The binder covers a patch of the target, a cyclase, made of two helical stretches, a short piece of strand and the loops around them. The patch mixes hydrophobic side chains with charged ones and exposed backbone.

Target sequence: MFTLQIEHGIKDFGMWKSAYDADPLGREASGVRAERVFRPVGEEHYVVLDLDFATQAEAEQFLGRLKAQVWSAPSVSPALAGGPKTRIVEQLIASRQSQ

Starting nanobody: QVQLVESGGGSVQAGGSLRLSCAASGQTLSSYVNGWFRQAPGKEREGVAALFYGYGRTYYADSVKGRFTVSLDNAKNTVYLQMNSLKPEDTALYYCAAMSLSGLIGGGEDSDDYWGQGTQVTVSA

Backbone model:
Amino acid sequence: MFTLQIEHGIKDFGMWKSAYDADPLGREASGVRAERVFRPVGEEHYVVLDLDFATQAEAEQFLGRLKAQVWSAPSVSPALAGGPKTRIVEQLIASRQSQ
Amino acid sequence: QVQLVESGGGSVQAGGSLRLSCAASGQTLSSYVNGWFRQAPGKEREGVAALFYGYGRTYYADSVKGRFTVSLDNAKNTVYLQMNSLKPEDTALYYCAAMSLSGLIGGGEDSDDYWGQGTQVTVSA
Repeated sequence: MFTLQIEHGIKDFGMWKSAYDADPLGREASGVRAERVFRPVGEEHYVVLDLDFATQAEAEQFLGRLKAQVWSAPSVSPALAGGPKTRIVEQLIASRQSQ
Repeated sequence: QVQLVESGGGSVQAGGSLRLSCAASGQTLSSYVNGWFRQAPGKEREGVAALFYGYGRTYYADSVKGRFTVSLDNAKNTVYLQMNSLKPEDTALYYCAAMSLSGLIGGGEDSDDYWGQGTQVTVSA
């Protein structure tokens, strides 16, 4: 299990949610198996998003498409204020609950 | 660069209608996400409506859904907000914005987003 972690500022949650629901890249067709959307406590103009993938390659490919087709920036530097921050993480510990 | 000029604000009694206009010079508005925001005294700015022209989608806040309509006239390079059945709660300073998708979801103001100066809407009981 690999998770693409994304966080960034937003102008308005409703407008962000509408853009997210438009699903311009096709999340399911791109291999997204689960999604979680969070707000940092007390931060109404910020979102934290987890997208789960079976493989690292799928996560990397989807991230590349986000950067090229949705975020419109050649790069989003972590040093730039307000730009998206991303990370791809591998799950090391699984739940002991019945599958 | 895009310059946005808002008009159509004013005072109206509850139940009335107003149409806000946002005329653009420079770039065509159909290349942007065209949004309307409002800010009432003592409240944070909130999104009211948006037109995602490239995706064929519109957004409306729950508080205005069914009463407000956003549209774009490409020939006039102008976006409109038709506001019907106005309520005192709709009293606010209304702003139009031409936003890139990255600007919309990337947060804050960057060089790819353009904002009008605002137009006041006052709805009396």

The structures and binding effects here all come from computational prediction, so they are presumably sensible guesses, but none has been measured. Residues are numbered sequentially along each chain, not by an antibody scheme. Mutations are always in the binder, and the residues they touch belong to the target.

What does L101M/G106S do to the starting design? Both positions lie in CDR3, where L101 rests on the target's V70 and G106 only grazes H8, G9 and G83.

Prediction: The modelled interface improves, making this the best design so far. M101 packs against A19, and S106 forms a backbone hydrogen bond with H8. Either mutation could be responsible.

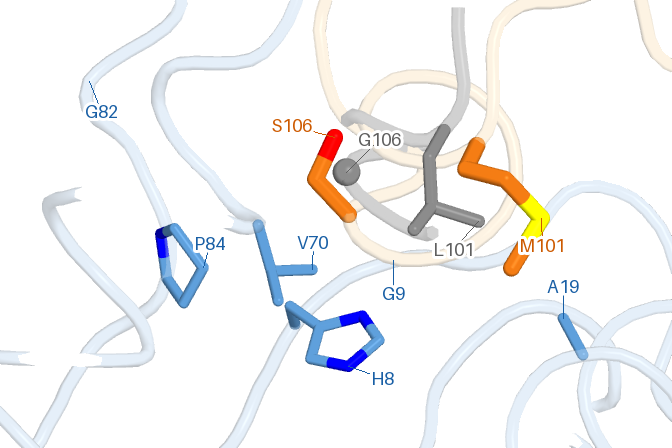
L101M/G106S near the target's H8, A19 and V70, with old side chains gray, new ones orange and target residues blue. Each close-up shows one of several predicted models, with close polar atoms joined by dashes; the discussion ignores those that don't recur across predictions.

In CDR2, R57 lies against the target's D21 and A22. How does R57Y fare?

Prediction: Binding is essentially unchanged in the model, and R57 stays. The tyrosine only brushes S18, and the binder's Y55 loses contact with P24. The arginine's packing apparently contributes little, despite the acidic residue beside it.

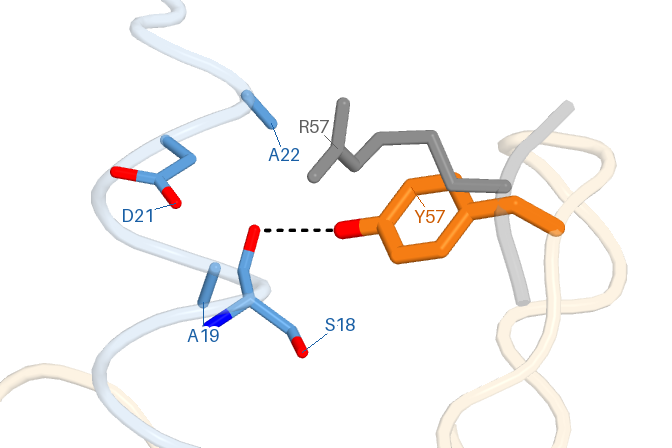
R57Y with the target's S18, D21 and A22.

Nearby, Y55 packs on the target's A22 and P24. What happens when Y55E replaces its ring with a negative charge?

Prediction: Predicted binding stays about level, so Y55 is retained. The glutamate finds no lasting partner, which suggests that this edge of the interface carries little weight.

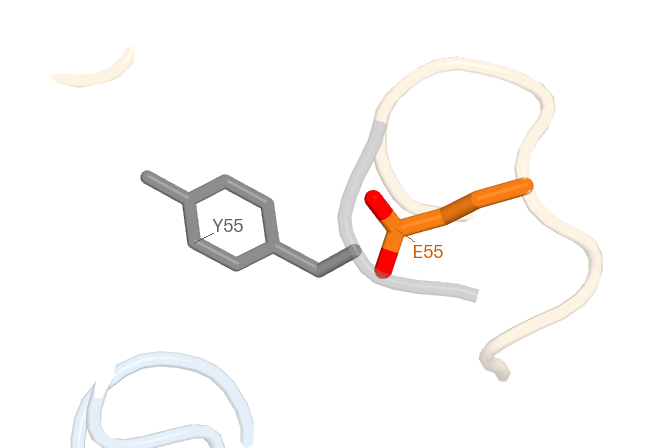
Y55E, with the earlier binder overlaid on the new pose and no target residue close enough to draw.

Y59 of CDR2 covers the target's G14, M15 and S18, while S111 of CDR3 has no steady contact. What follows from Y59L/S111L?

Prediction: The modelled interface deteriorates sharply, and both mutations are dropped. No reliable pose emerges. Leucine may be unable to cover the helix as a flat ring does, though S111L could share the blame.

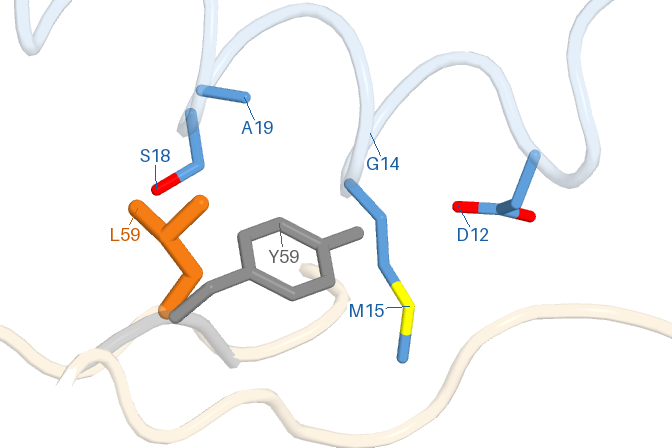
Y59L overlaid on the earlier pose, beside the target's G14, M15 and S18.

I105 in CDR3 packs on the target's A19 and V70 and makes a backbone hydrogen bond with H8. Does I105L, which only moves a branch in the side chain, matter?

Prediction: This is a better predicted binder and becomes the best design so far. L105 keeps those contacts, reaches Y20 and P24, and adds a backbone hydrogen bond with W71, although the binder's G103 and S106 each lose one. Branching farther from the backbone probably suits this hydrophobic hollow.

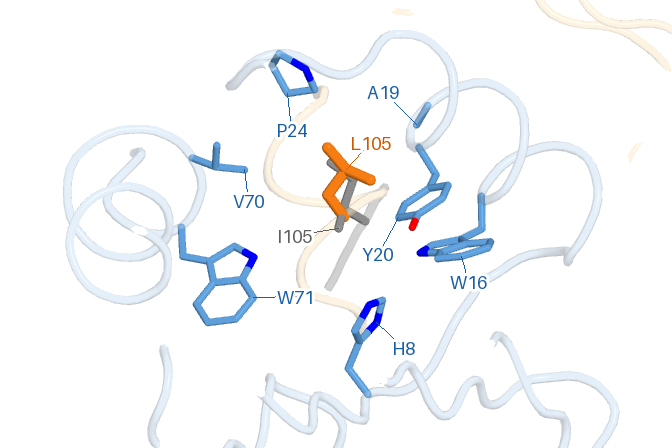
I105L among the target's H8, A19, Y20, P24, V70 and W71.

Next door, S106 now rests on the target's W71 and P84. What is the effect of S106P?

Prediction: The predicted loss is large, and the variant is set aside. It has no dependable pose. Proline restricts the backbone and removes its amide hydrogen, which may prevent the loop from taking the shape that seats L105.

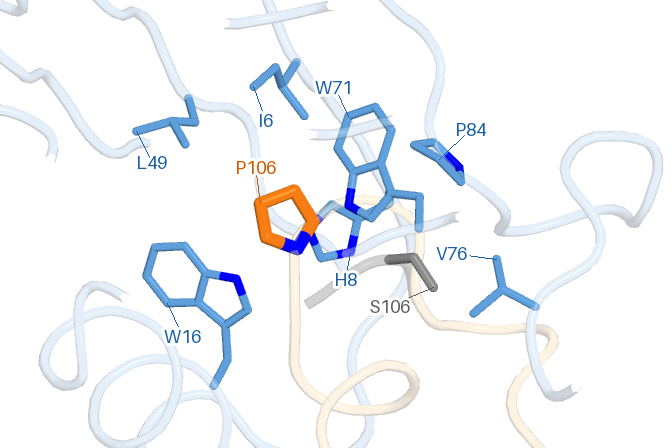
S106P overlaid on the earlier pose, near the target's H8, W71 and P84.

How about S102A/G103S/S106G, all in CDR3? S102 lightly touches the target's V70, A73, S75 and V76, G103 skims K11 and V76, and S106 packs on W71 and P84.

Prediction: Predicted binding is improved, and all three mutations carry forward. S103 hydrogen-bonds to K11, while A102 and the restored G106 touch the target only lightly. The new bond may help, as may glycine's flexibility, but their effects cannot be separated.

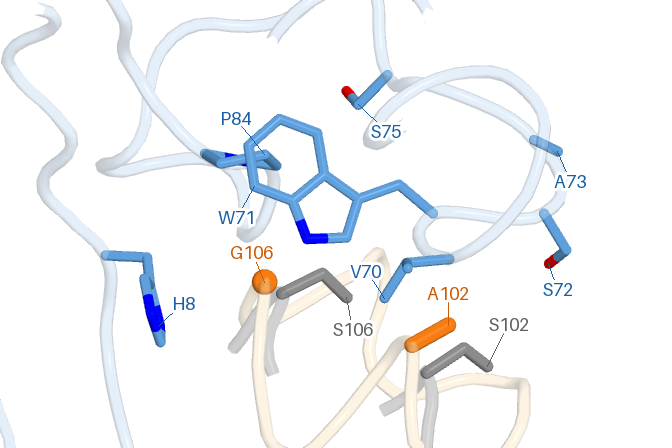
S102A and S106G with the target's H8, V70, W71 and P84.

L104 in CDR3 sits against the target's A19. What comes of L104Y?

Prediction: The variant is a much poorer predicted binder, so leucine stays. Y104 packs on M15 and A19 and hydrogen-bonds to S18 and the M15 backbone. However, the pose shifts, and the binder's F37, G47 and A50 lose their contacts with K11, D12 and M15, respectively. The larger ring seems to win local contacts at the expense of the overall fit.

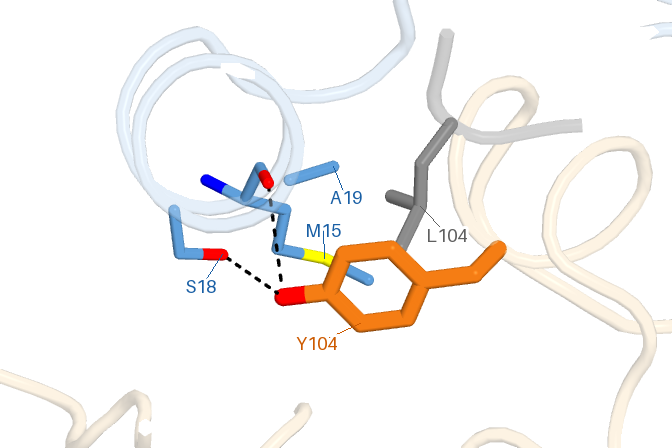
L104Y beside the target's M15, S18 and A19.

What about L104V/G107A, which shortens that same leucine on A19 and adds a methyl group to a CDR3 glycine grazing the target's H8, G9 and G82?

Prediction: The modelled interface deteriorates, and neither mutation is kept. V104 packs on M15 and A19, A107 has no steady contact, and the binder's D113 loses its packing on K11. Valine may fit less well, or the loop may need its glycine.

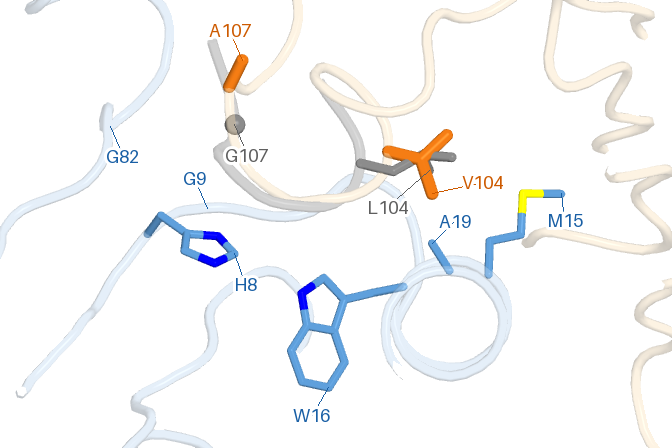
L104V/G107A with the target's H8, G9, M15, A19 and G82.

G108 in CDR3 shares a backbone-to-backbone hydrogen bond with the target's G82. Where does G108R lead?

Prediction: There is no clear predicted gain or loss, and glycine remains. R108 gives up that bond and only skims W71, G83 and P84, so the bond appears dispensable.

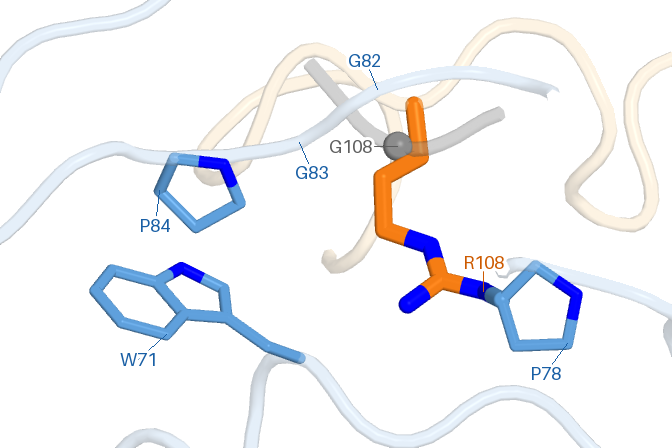
G108R near the target's W71, G82, G83 and P84.

Back in CDR2, G54 has no steady contact with the target. Does G54R change anything?

Prediction: The result is a predicted gain, and this becomes the best design so far. R54 makes no steady contact either. Elsewhere, the binder's Y32 gains a hydrogen bond to the V76 backbone, L104 packs on M15 and L105 on W16, while S103 loses its bond to K11. The effect may be indirect, as the arginine's own contacts do not explain it.

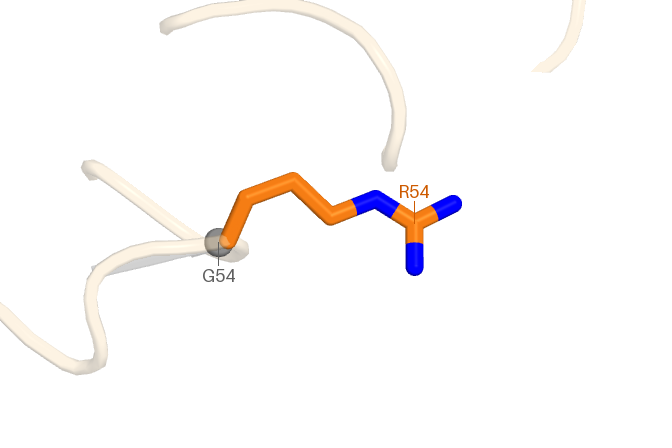
G54R, with no target residue close enough to draw.

D113 in CDR3 forms a salt bridge with the target's K11. How does the interface respond to D113R?

Prediction: Predicted binding is greatly reduced, so aspartate stays. R113 still packs against K11, but two positive charges now sit together. Trading attraction for repulsion is the likely cause, and the binder's Q27 and Y32 also lose hold of V76.

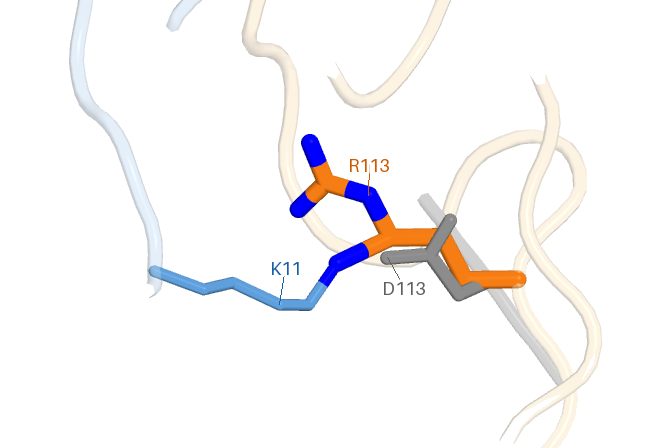
D113R beside the target's K11.

G107 makes only faint contact with the target's H8, G9, K11 and L80. What does G107F bring?

Prediction: The modelled interface deteriorates badly, and glycine is retained. F107 packs on I6, L66, V70 and P84, yet the binder's A102 comes away from W71, and Q27 and Y32 from V76. Accommodating the ring probably distorts the loop. The earlier loss involving G107A is also consistent with a need for glycine.

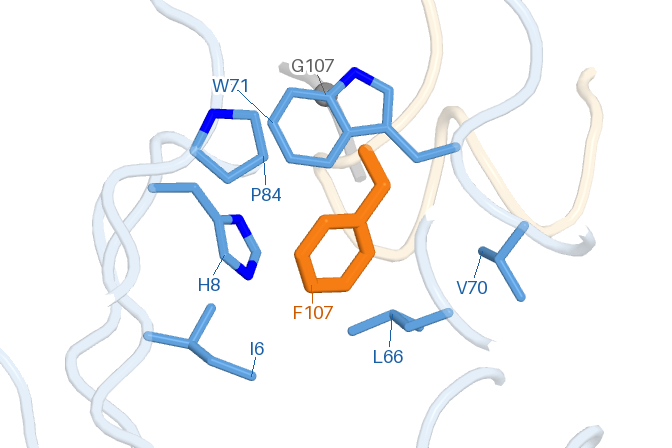
G107F near the target's I6, L66, V70 and P84, with the earlier binder overlaid on the new pose.

Y59 still lies across the target's G14, M15 and S18. What happens with Y59K?

Prediction: A large predicted loss follows, and tyrosine stays. K59 forms a salt bridge with D21, but the pose moves and the binder's G47 loses its backbone hydrogen bond with D12. Together with the variant containing Y59L, this suggests that the ring helps seat the binder on the helix.

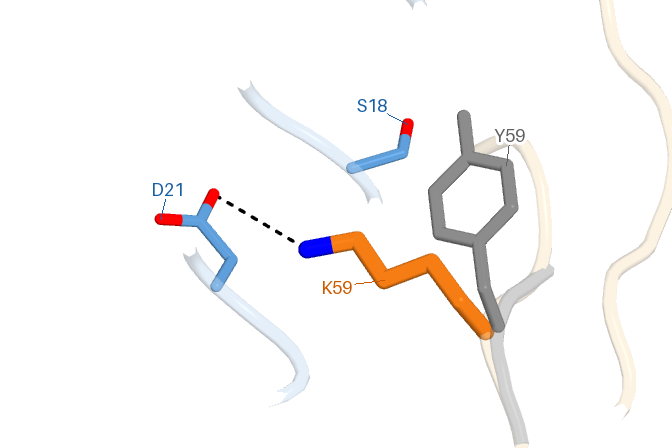
Y59K near the target's S18 and D21, with the earlier binder overlaid on the new pose.

In CDR3, A102 now packs on the target's W71, and E109 on A81. How does A102S/E109D compare?

Prediction: It is a poorer predicted binder and is not kept. S102 still meets W71, but the shorter D109 loses A81, and the binder's Q27 and Y32 leave V76. Reduced reach at 109 or added polarity at 102 could account for the loss.

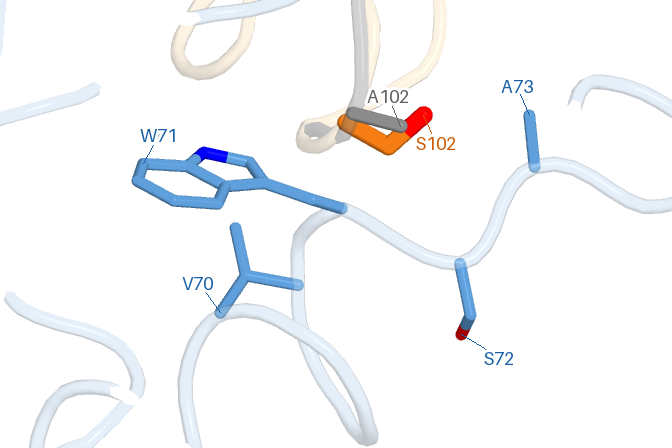
A102S with the target's V70, W71, S72 and A73.

And what if A102I puts a larger hydrophobic side chain where alanine meets the target's W71?

Prediction: Predicted binding is strongly reduced, so alanine remains. I102 packs on both V70 and W71, but the binder's L104 loses M15, and Q27 and Y32 lose V76. The branched side chain probably pushes neighbouring parts of the binder out of place.

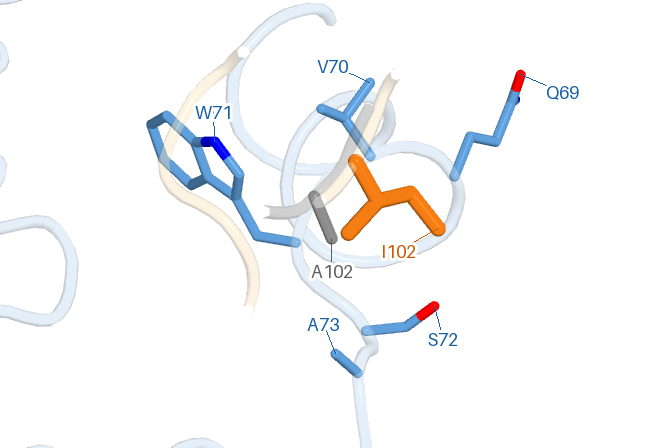
A102I beside the target's V70 and W71.

The best design overall carries G54R/L101M/S102A/G103S/I105L. It is a far better predicted binder than the starting nanobody, and its interface is modelled with confidence.

Final sequence: QVQLVESGGGSVQAGGSLRLSCAASGQTLSSYVNGWFRQAPGKEREGVAALFYRYGRTYYADSVKGRFTVSLDNAKNTVYLQMNSLKPEDTALYYCAAMSMASLLGGGEDSDDYWGQGTQVTVSA

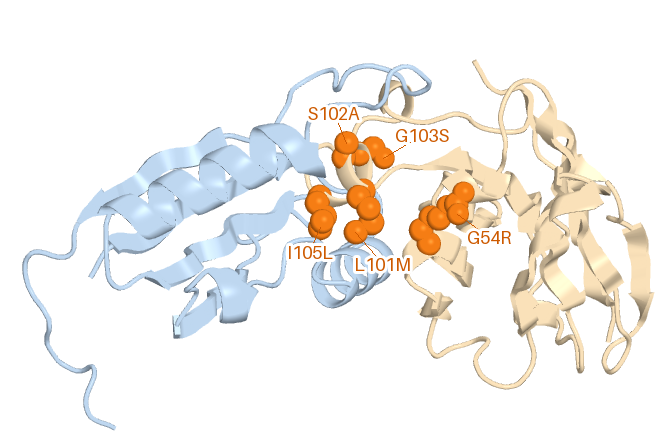
The final complex, with the target pale blue, the binder pale orange and side chains that differ from the start as orange spheres.

Against this target, the predictions favor closely fitted hydrophobic packing supported by a charge pair. On the binder, that means leucine at 105 for the hollow lined by the target's W16, A19, Y20, P24 and V70, leucine at 104 against M15 and A19, and tyrosine at 59 across G14, M15 and S18. The target's K11 is best met by a negative charge at binder position 113, with the framework's F37 and W115 packed against it. A small side chain suits binder position 102 beside the target's W71, and glycine suits 107, while 55, 57 and 108 tolerate the changes tried.

The predictions argue against a positive charge at 113, proline at 106, removal of the ring at 59, and extra bulk at 102, 104 or 107. New contacts at those crowded positions tend to cost the binder its fit elsewhere.